Tuning a nanobody against the thioesterase YbgC

The target is the acyl-CoA thioester hydrolase YbgC from Planctomycetota: MITKYEMHIRVRYQETDAQARVHHANYITYFEVVRTEMLRELGFSYREMEESGLFLVVAEAECKYKAPAVFDDLLCVSVETTRAKGVRIENRYEVRRDDEIIATGRTLLACVDKAGKPRPIPKRLCPPE

The starting binder is a nanobody (VHH) of 116 residues: EVQLVESGGGLVQAGGSLGLSCSASGLDFRLIFNGWYRQAPGKQREFVARISILGRTRYADTVKGRFTISRDNAKNTVYLQMNSLKPEDTAVYYCSSVEDGSREYWGQGTLVTVSS

Predicted structure:
């Protein structure tokens, strides 16, 4: 089961702010992109999960900003699932430009039904014991 | 299928110059970031230089001012001109290619030896 993944993202002009730096909020988007692509590599379908009445919602998101990134930088964004048990998934993230750390982060996802009630995460997302 | 082939490595005396090239197939260079990395014996692979899709260049501090990355999109070839070489530059040099949203591709490497 894949628990680590990385991909490269080119910084686009619209992702930068008036100081010509990637706006801090866009790092949360980069985290979402890389974790979504990791799940796609597992053959996981958010659509099928949602059609079954289960949703993954972000309960917590953290980002630590180490260095600026600018338009046309090539960023390597990585994700690791550090815990996937019960009703929650914890992921950790790293954003690098070549050998330089740009940002690090963490998300906590919760599995819920349409009423917002916690539900066990799908077995496909749990590492075998 | 993506293939990267480095050439131009060899033995050179300190203070000398050497030009590396990397030919790529299976890629559209106009959509690609290209880079050079190196690995000395017993050390981890380290970044040397990168050229963006738009031609912006970045260099490791240890080579800045001495090395120049360039590319020729018509020939699908990326170059590394290495000047004022030092024994510390001795390494296997790898070229890399990256499309946005993809994994990084690597060549087989070419050995550069700088003697005193």
């Amino acid at each position: 089961m894949i628990t680590k993944y990385e991909m490269h993202i080119r910084v686009r002009y619209q992702e930068t702010d008036a100081q010509a730096r990637v706006h801090h909020a866009n790092y949360i988007t980069y985290f979402e992109v890389v974790r979504t692509e990791m799940l796609r590599e597992l053959g996981f379908s958010y659509r099928e999960m949602e059609e079954s009445g289960l949703f993954l919602v972000v309960a917590e998101a953290e980002c630590k900003y180490k260095a600026p990134a600018v338009f046309d930088d090539l960023l390597c964004v990585s994700v690791e699932t550090t815990r996937a048990k019960g009703v929650r998934i914890e992921n950790r993230y790293e954003v690098r430009r070549d050998d330089e750390i740009i940002a690090t982060g963490r998300t906590l996802l919760a599995c819920v039904d349409k009423a917002g009630k916690p539900r066990p995460i799908p077995k496909r997302l749990c590492p075998p014991e | 299928e993506v293939q990267l082939v480095e050439s131009g490595g060899g033995l050179v005396q300190a203070g000398g110059s050497l030009g590396l090239s990397c030919s790529a197939s299976g890629l559209d260079f106009r959509l690609i970031f290209n880079g050079w990395y190196r690995q000395a014996p017993g050390k981890q692979r380290e970044f040397v230089a990168r050229i963006s899709i738009l031609g912006r260049t970045r260099y490791a501090d240890t080579v800045k001012g001495r090395f120049t990355i360039s590319r020729d999109n018509a020939k699908n070839t990326v170059y590394l001109q290495m000047n004022s070489l030092k024994p510390e530059d001795t390494a296997v040099y790898y070229c890399s290619s990256v499309e946005d949203g993809s994994r990084e591709y690597w060549g087989q490497g070419t050995l550069v030896t700088v003697s005193s």

The site combines the target's strand residues E6, M7, H8, I9, R10, D72, L74, C76 and R97 with its loop residues R12, D98 and D99. Numbering runs sequentially along each chain, with no antibody scheme applied. All structures and outcomes here come from computation, and none has been measured in an experiment.

Each variant is built on the working design, meaning the best one so far, and is compared with it. At first that is the starting nanobody, which has no reliable modelled position on the target.

1. The F33W and R58K variant shows reduced predicted binding. It enlarges an aromatic ring in CDR1, the first of the binder's three recognition loops, and exchanges one positive side chain for another in CDR2. Neither design docks convincingly, so contacts cannot explain the difference, and the starting sequence stays.

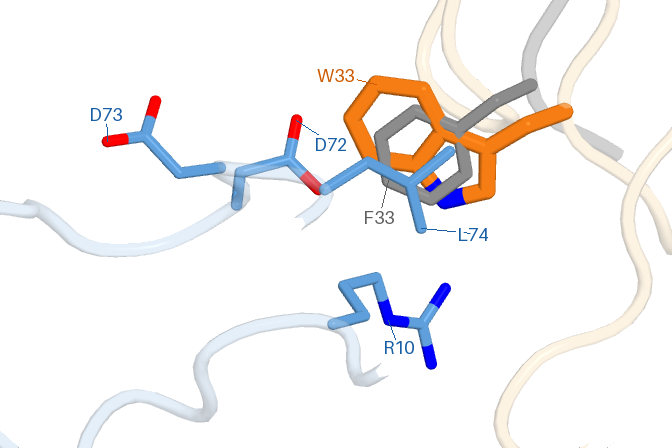
F33W is shown with the old side chain in gray, the new one in orange, and target R10, D72, D73 and L74 in blue. Each close-up shows one of several predicted models, with close polar atoms joined by dashes; only those that persist from model to model count as bonds in the text.

2. Relative to the working design, R50K, S52H and L54Y seem to disfavor complex formation in the model. All three lie in CDR2, and two introduce bulky rings. The binder's placement remains uncertain, leaving no particular contact to blame, and the mutations are dropped.

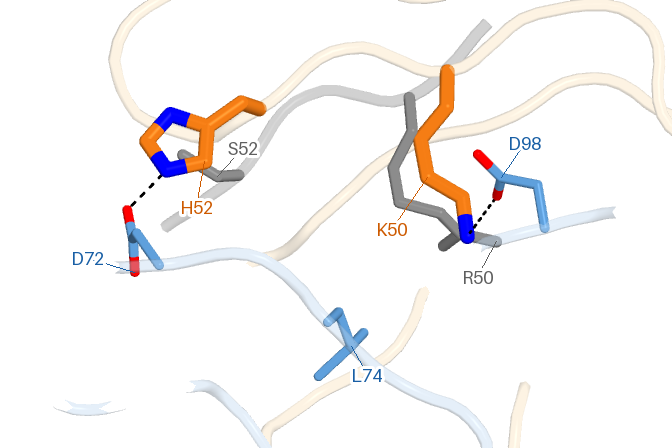
R50K and S52H appear with target D72, L74 and D98.

3. The I53D, E99K and E104T variant shows far better predicted binding and becomes the working design. The binder now takes a defined position. In CDR2, D53 forms a salt bridge with target R10. In CDR3, T104 hydrogen-bonds to target E6, while K99 only grazes target H8 and L74. Adding an acid opposite an arginine and removing one opposite a glutamate both make electrostatic sense, though this variant cannot separate their contributions.

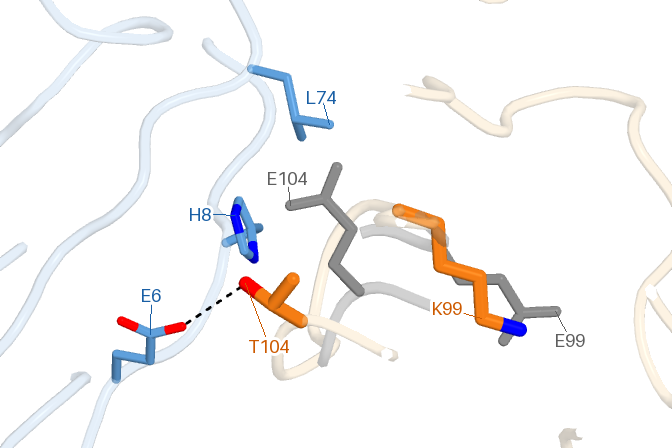
E104T and E99K are drawn with target E6, H8 and L74.

4. R58K renders the binder less potent in the prediction. In CDR2, R58 rests against target D98 and forms salt bridges with both D98 and D99. Lysine keeps only the bridge to D98 and brings its positive charge near target R97. Arginine's broad, flat guanidinium group probably suits this acidic loop better, and it is retained.

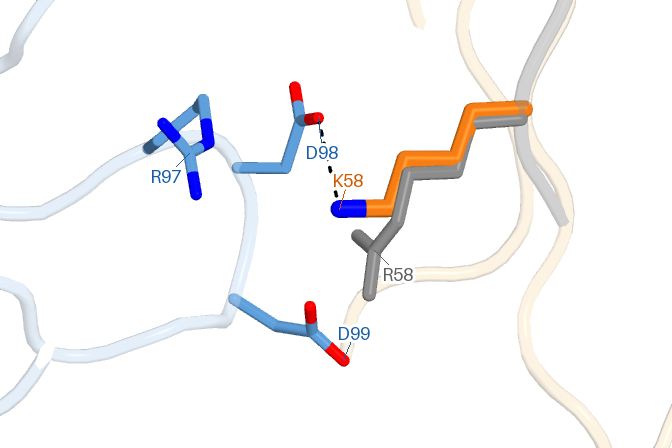
R58K is shown beside target R97, D98 and D99.

5. If D100S goes ahead, the working design is expected to remain the better binder. D100 in CDR3 lies against target R10 and hydrogen-bonds to its backbone. Serine makes only glancing contact with target H8, I9, R10 and L74. The binder's T104 gains a backbone hydrogen bond to target E6, but that apparently does not make up for the loss, so D100 stays.

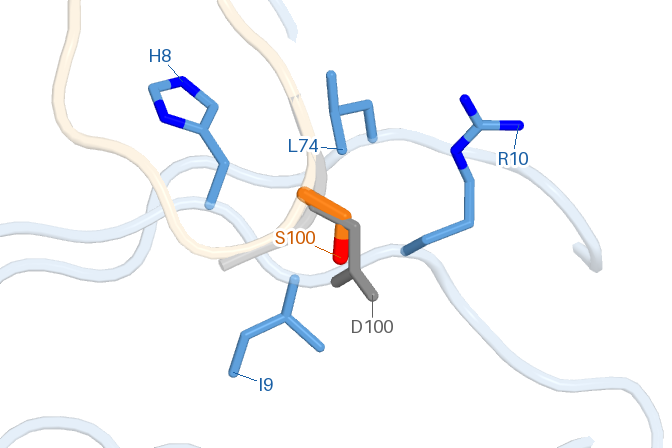
D100S appears among target H8, I9, R10 and L74.

6. The R50N, S102G and R103Q variant shows greatly reduced predicted binding and no longer docks reliably. In the working design, R50 of CDR2 packs and pairs its charge with target D98. In CDR3, S102 makes backbone hydrogen bonds with target H8, and R103 brushes target Y5, E6 and H8. Losing the salt bridge could matter, as could loosening the loop with glycine, but neither is tested alone. All three mutations are discarded.

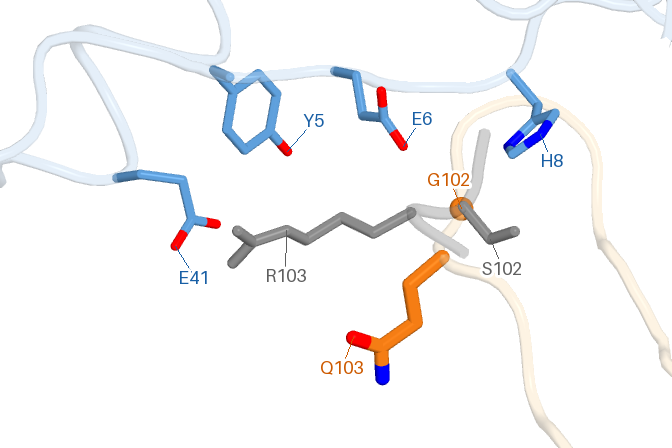
S102G and R103Q are drawn with target Y5, E6, H8 and E41.

7. Compared with the working design, D53I and D100S seem to strongly disfavor the modelled complex. They remove both the salt bridge to target R10 and the hydrogen bond to its backbone, and the binder loses its defined position. D100S alone causes a smaller setback, which suggests that D53 matters in its own right. Both aspartates are kept.

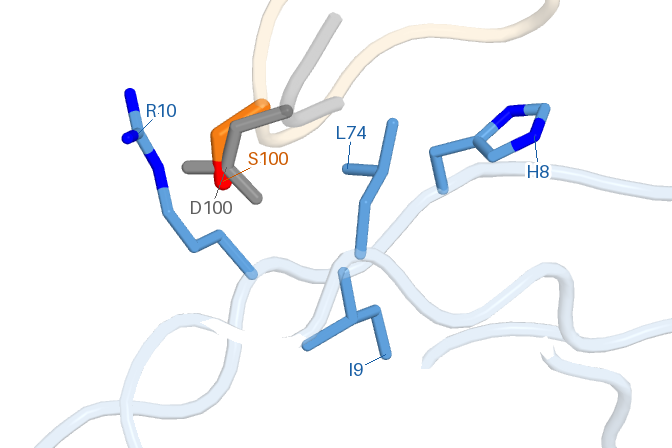
D100S is shown with target H8, I9, R10 and L74.

8. The V98A variant shows better computed binding and is carried forward. Valine at this CDR3 position touches target H8 and L74, whereas alanine touches only H8. The binder's R58 also loses its salt bridge to target D99. These losses do not explain the gain, although a smaller side chain might let the loop settle more comfortably against the target strand.

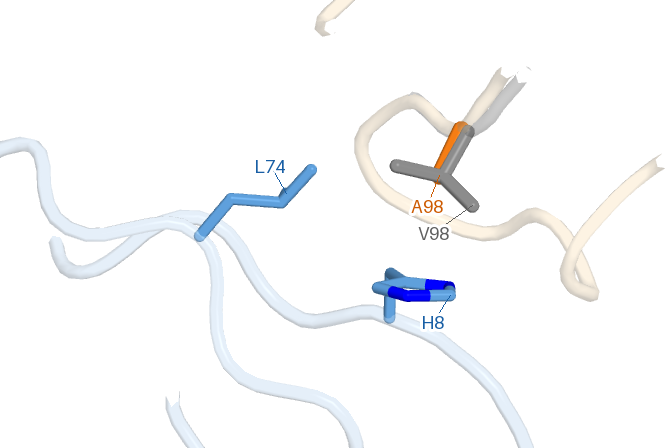
V98A appears next to target H8 and L74.

9. L54V and T104R together make the binder less potent in the prediction. In CDR2, valine gives up leucine's faint contact with target D72. In CDR3, arginine trades threonine's hydrogen bond to target E6 for packing and a hydrogen bond with target H8, and forms no salt bridge with that glutamate despite its charge. The binder's R58 regains its bridge to target D99, but the pair is rejected all the same.

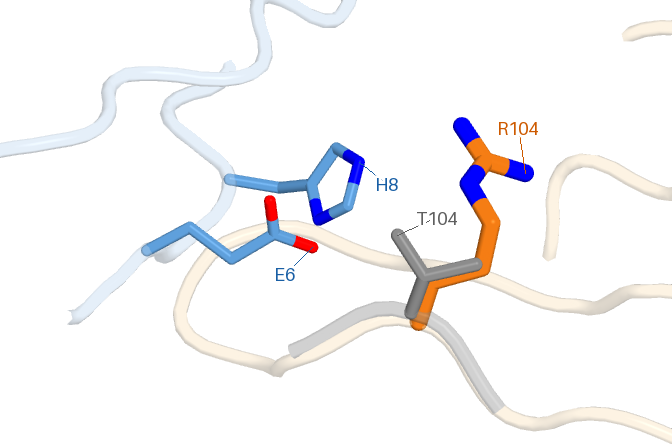
T104R is drawn with target E6 and H8.

10. With I32S and N34L in place, the working design is predicted to be outperformed, so this variant takes over. Neither CDR1 position makes lasting contact with the target, before or after. Elsewhere, the binder's R58 recovers its salt bridge to target D99. The benefit may be indirect, perhaps through loop shape or internal packing, and cannot be assigned to either mutation.

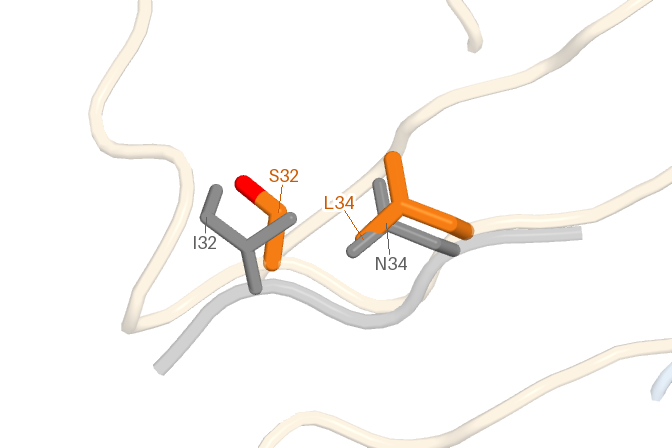
I32S and N34L are shown with no target residue close enough to draw.

11. The A98V variant shows reduced binding in the model. Restoring valine in CDR3 brings back contact with target L74 alongside H8, yet alanine again comes out ahead and is kept. The preference holds with either version of CDR1, a reminder that touching more of the target need not improve a design.

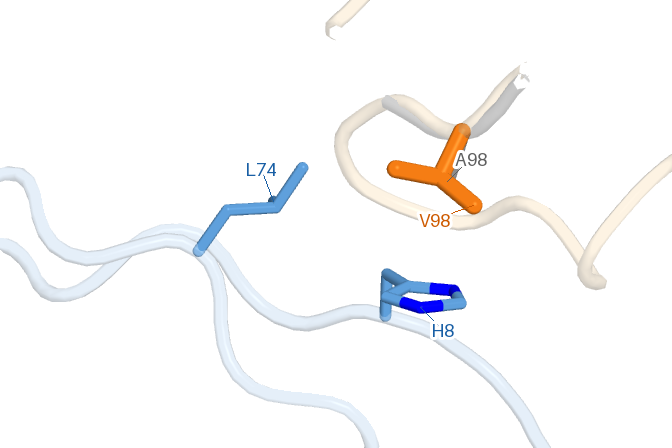
A98V appears beside target H8 and L74.

12. Relative to the working design, D53I seems to strongly disfavor predicted complex formation. Isoleucine cannot form a salt bridge and only skims target R10. Elsewhere in the binder, R50 stops packing against target D98 and R58 loses its bridge to target D99, while F47 gains a backbone hydrogen bond to that same D99. This single mutation isolates the value of D53, whose charge pair probably helps position the wider interface. The aspartate stays.

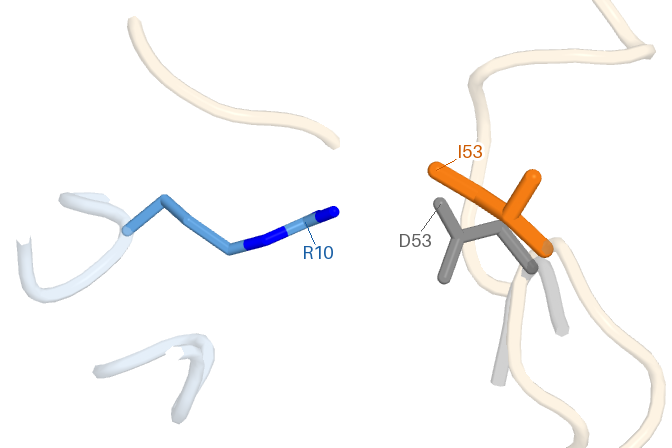
D53I is shown with target R10.

13. The K99R variant shows essentially unchanged predicted binding. Lysine and arginine both make only passing contact with target H8 and L74, so this CDR3 position seems to have little use for the difference between them. The working design keeps K99.

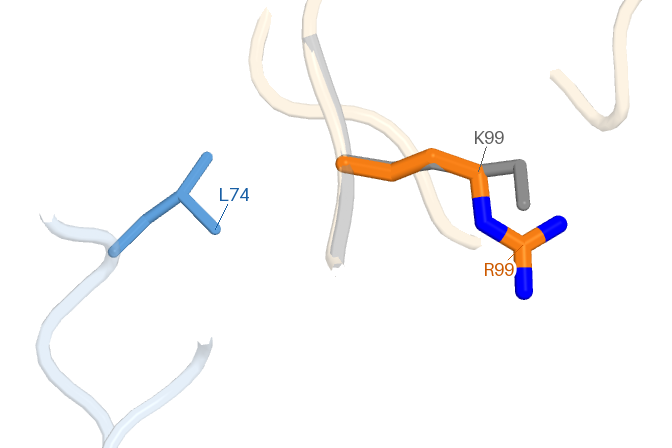
K99R is drawn near target L74.

14. D53N, R56P and D100N render the binder less potent in the model and are not adopted. N53 holds target R10 by a hydrogen bond in place of a salt bridge. Proline in CDR2 removes R56's bridge to target D72, along with its unfavorable closeness to target R10. N100 preserves the packing and backbone hydrogen bond with R10 but loses a salt bridge that D100 now makes with target R12. Target D99 also loses its bridge to the binder's R58 and gains a backbone hydrogen bond from F47. The lost charge pairs plausibly explain the decline.

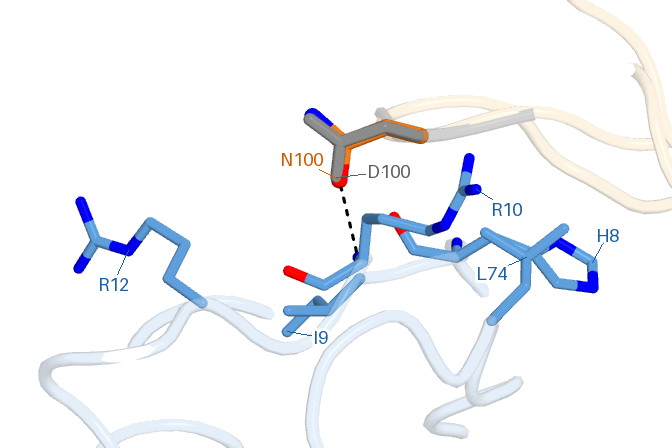
D100N appears with target H8, I9, R10, R12 and L74.

15. If D53Q and R56N go ahead, the working design is expected to be the better binder by far. Glutamine hydrogen-bonds to target R10 without pairing charges, and asparagine lets go of target D72. The binder's R50 no longer packs against target D98, while its R58 loses the bridge to target D99 and sits near target R97. Neutral amides seem poor substitutes in CDR2, though the blame cannot be divided. Neither is kept.

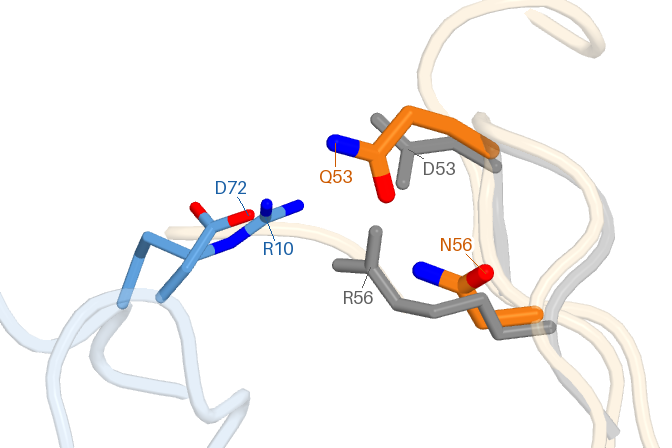
D53Q and R56N are shown with target R10 and D72.

16. The T104E variant shows reduced computed binding. T104 in CDR3 hydrogen-bonds to target E6 through both side chain and backbone, whereas glutamate packs and hydrogen-bonds with target H8, possibly because E6 repels it. The binder's R58 also comes against target R97, losing its packing on target D98 and its bridge to D99. Threonine stays, and since arginine likewise abandoned E6, a short polar side chain looks the better fit.

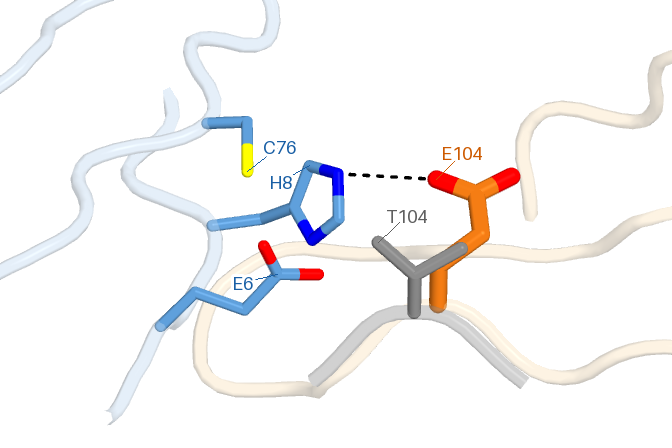
T104E is drawn with target E6, H8 and C76.

17. Against the working design, F33L and D100V seem to disfavor the modelled complex and are set aside. Leucine in CDR1 keeps phenylalanine's contact with target L74 but not with R10. Valine in CDR3 only grazes the target, losing the hydrogen bond to the R10 backbone and the salt bridge to R12. The binder's R103 gains packing on target E6, but its R50 and R58 lose some hold on target D98 and D99. Either mutation could account for the drop.

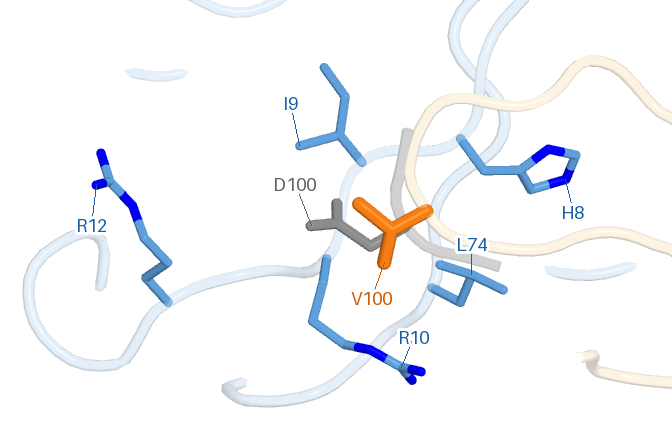
D100V appears among target H8, I9, R10, R12 and L74.

18. The F33W, D53Y and R56K variant shows far poorer predicted binding. Tryptophan keeps contact with target L74 but loses R10, tyrosine merely brushes target R10 and D72, and lysine fails to maintain the salt bridge to D72. The binder's R58 gives up packing on target D98 and trades its bridge to target D99 for one to target E100, near the like-charged R97. The result fits the other losses of D53, though all three mutations may contribute, and none is kept.

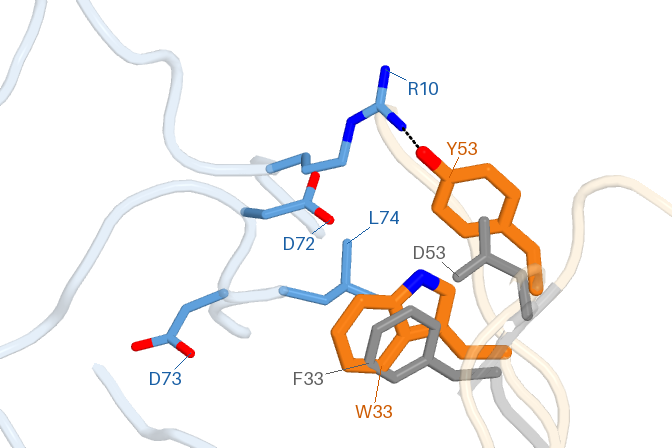
F33W and D53Y are shown with target R10, D72, D73 and L74.

The best design overall is variant 10, which carries I32S, N34L, I53D, V98A, E99K and E104T. It has a confidently modelled interface and is predicted to bind far better than the starting nanobody.

Its sequence is: EVQLVESGGGLVQAGGSLGLSCSASGLDFRLSFLGWYRQAPGKQREFVARISDLGRTRYADTVKGRFTISRDNAKNTVYLQMNSLKPEDTAVYYCSSAKDGSRTYWGQGTLVTVSS

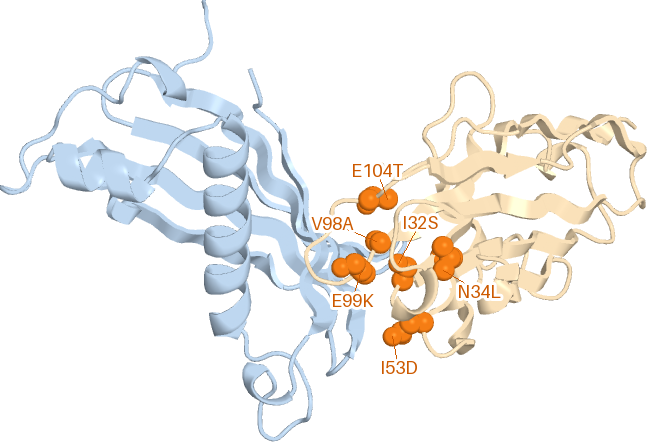
The whole final complex is shown with the target in pale blue, the binder in pale orange, and side chains that differ from the start as orange spheres.

For this target, the predictions favor a binder that matches charges patch by patch. The clearest preference is for aspartate at binder position 53, opposite target R10. A second aspartate at 100 engages that arginine's backbone and target R12, while the binder's F33 lies against target R10 and L74. The acidic patches are met by arginines, with binder R50 pairing with target D98, binder R58 with target D98 and D99, and binder R56 with target D72. Of these three, only R58 is tested alone, and lysine falls short there. The binder's framework residue F47 adds packing against target D98 and D99.

Along the target strand, the predictions favor backbone pairing and compact side chains. The binder's G101 and S102 hydrogen-bond to the backbone of target H8, its A98 rests against that histidine, and its T104 bonds to target E6. Binder position 99 accepts lysine or arginine, and S32 with L34 helps as a pair without steady target contact. The changes to avoid, in these models, are neutralizing 53 or 100, replacing the interface arginines, enlarging 98 to valine, and putting a long charged side chain at 104.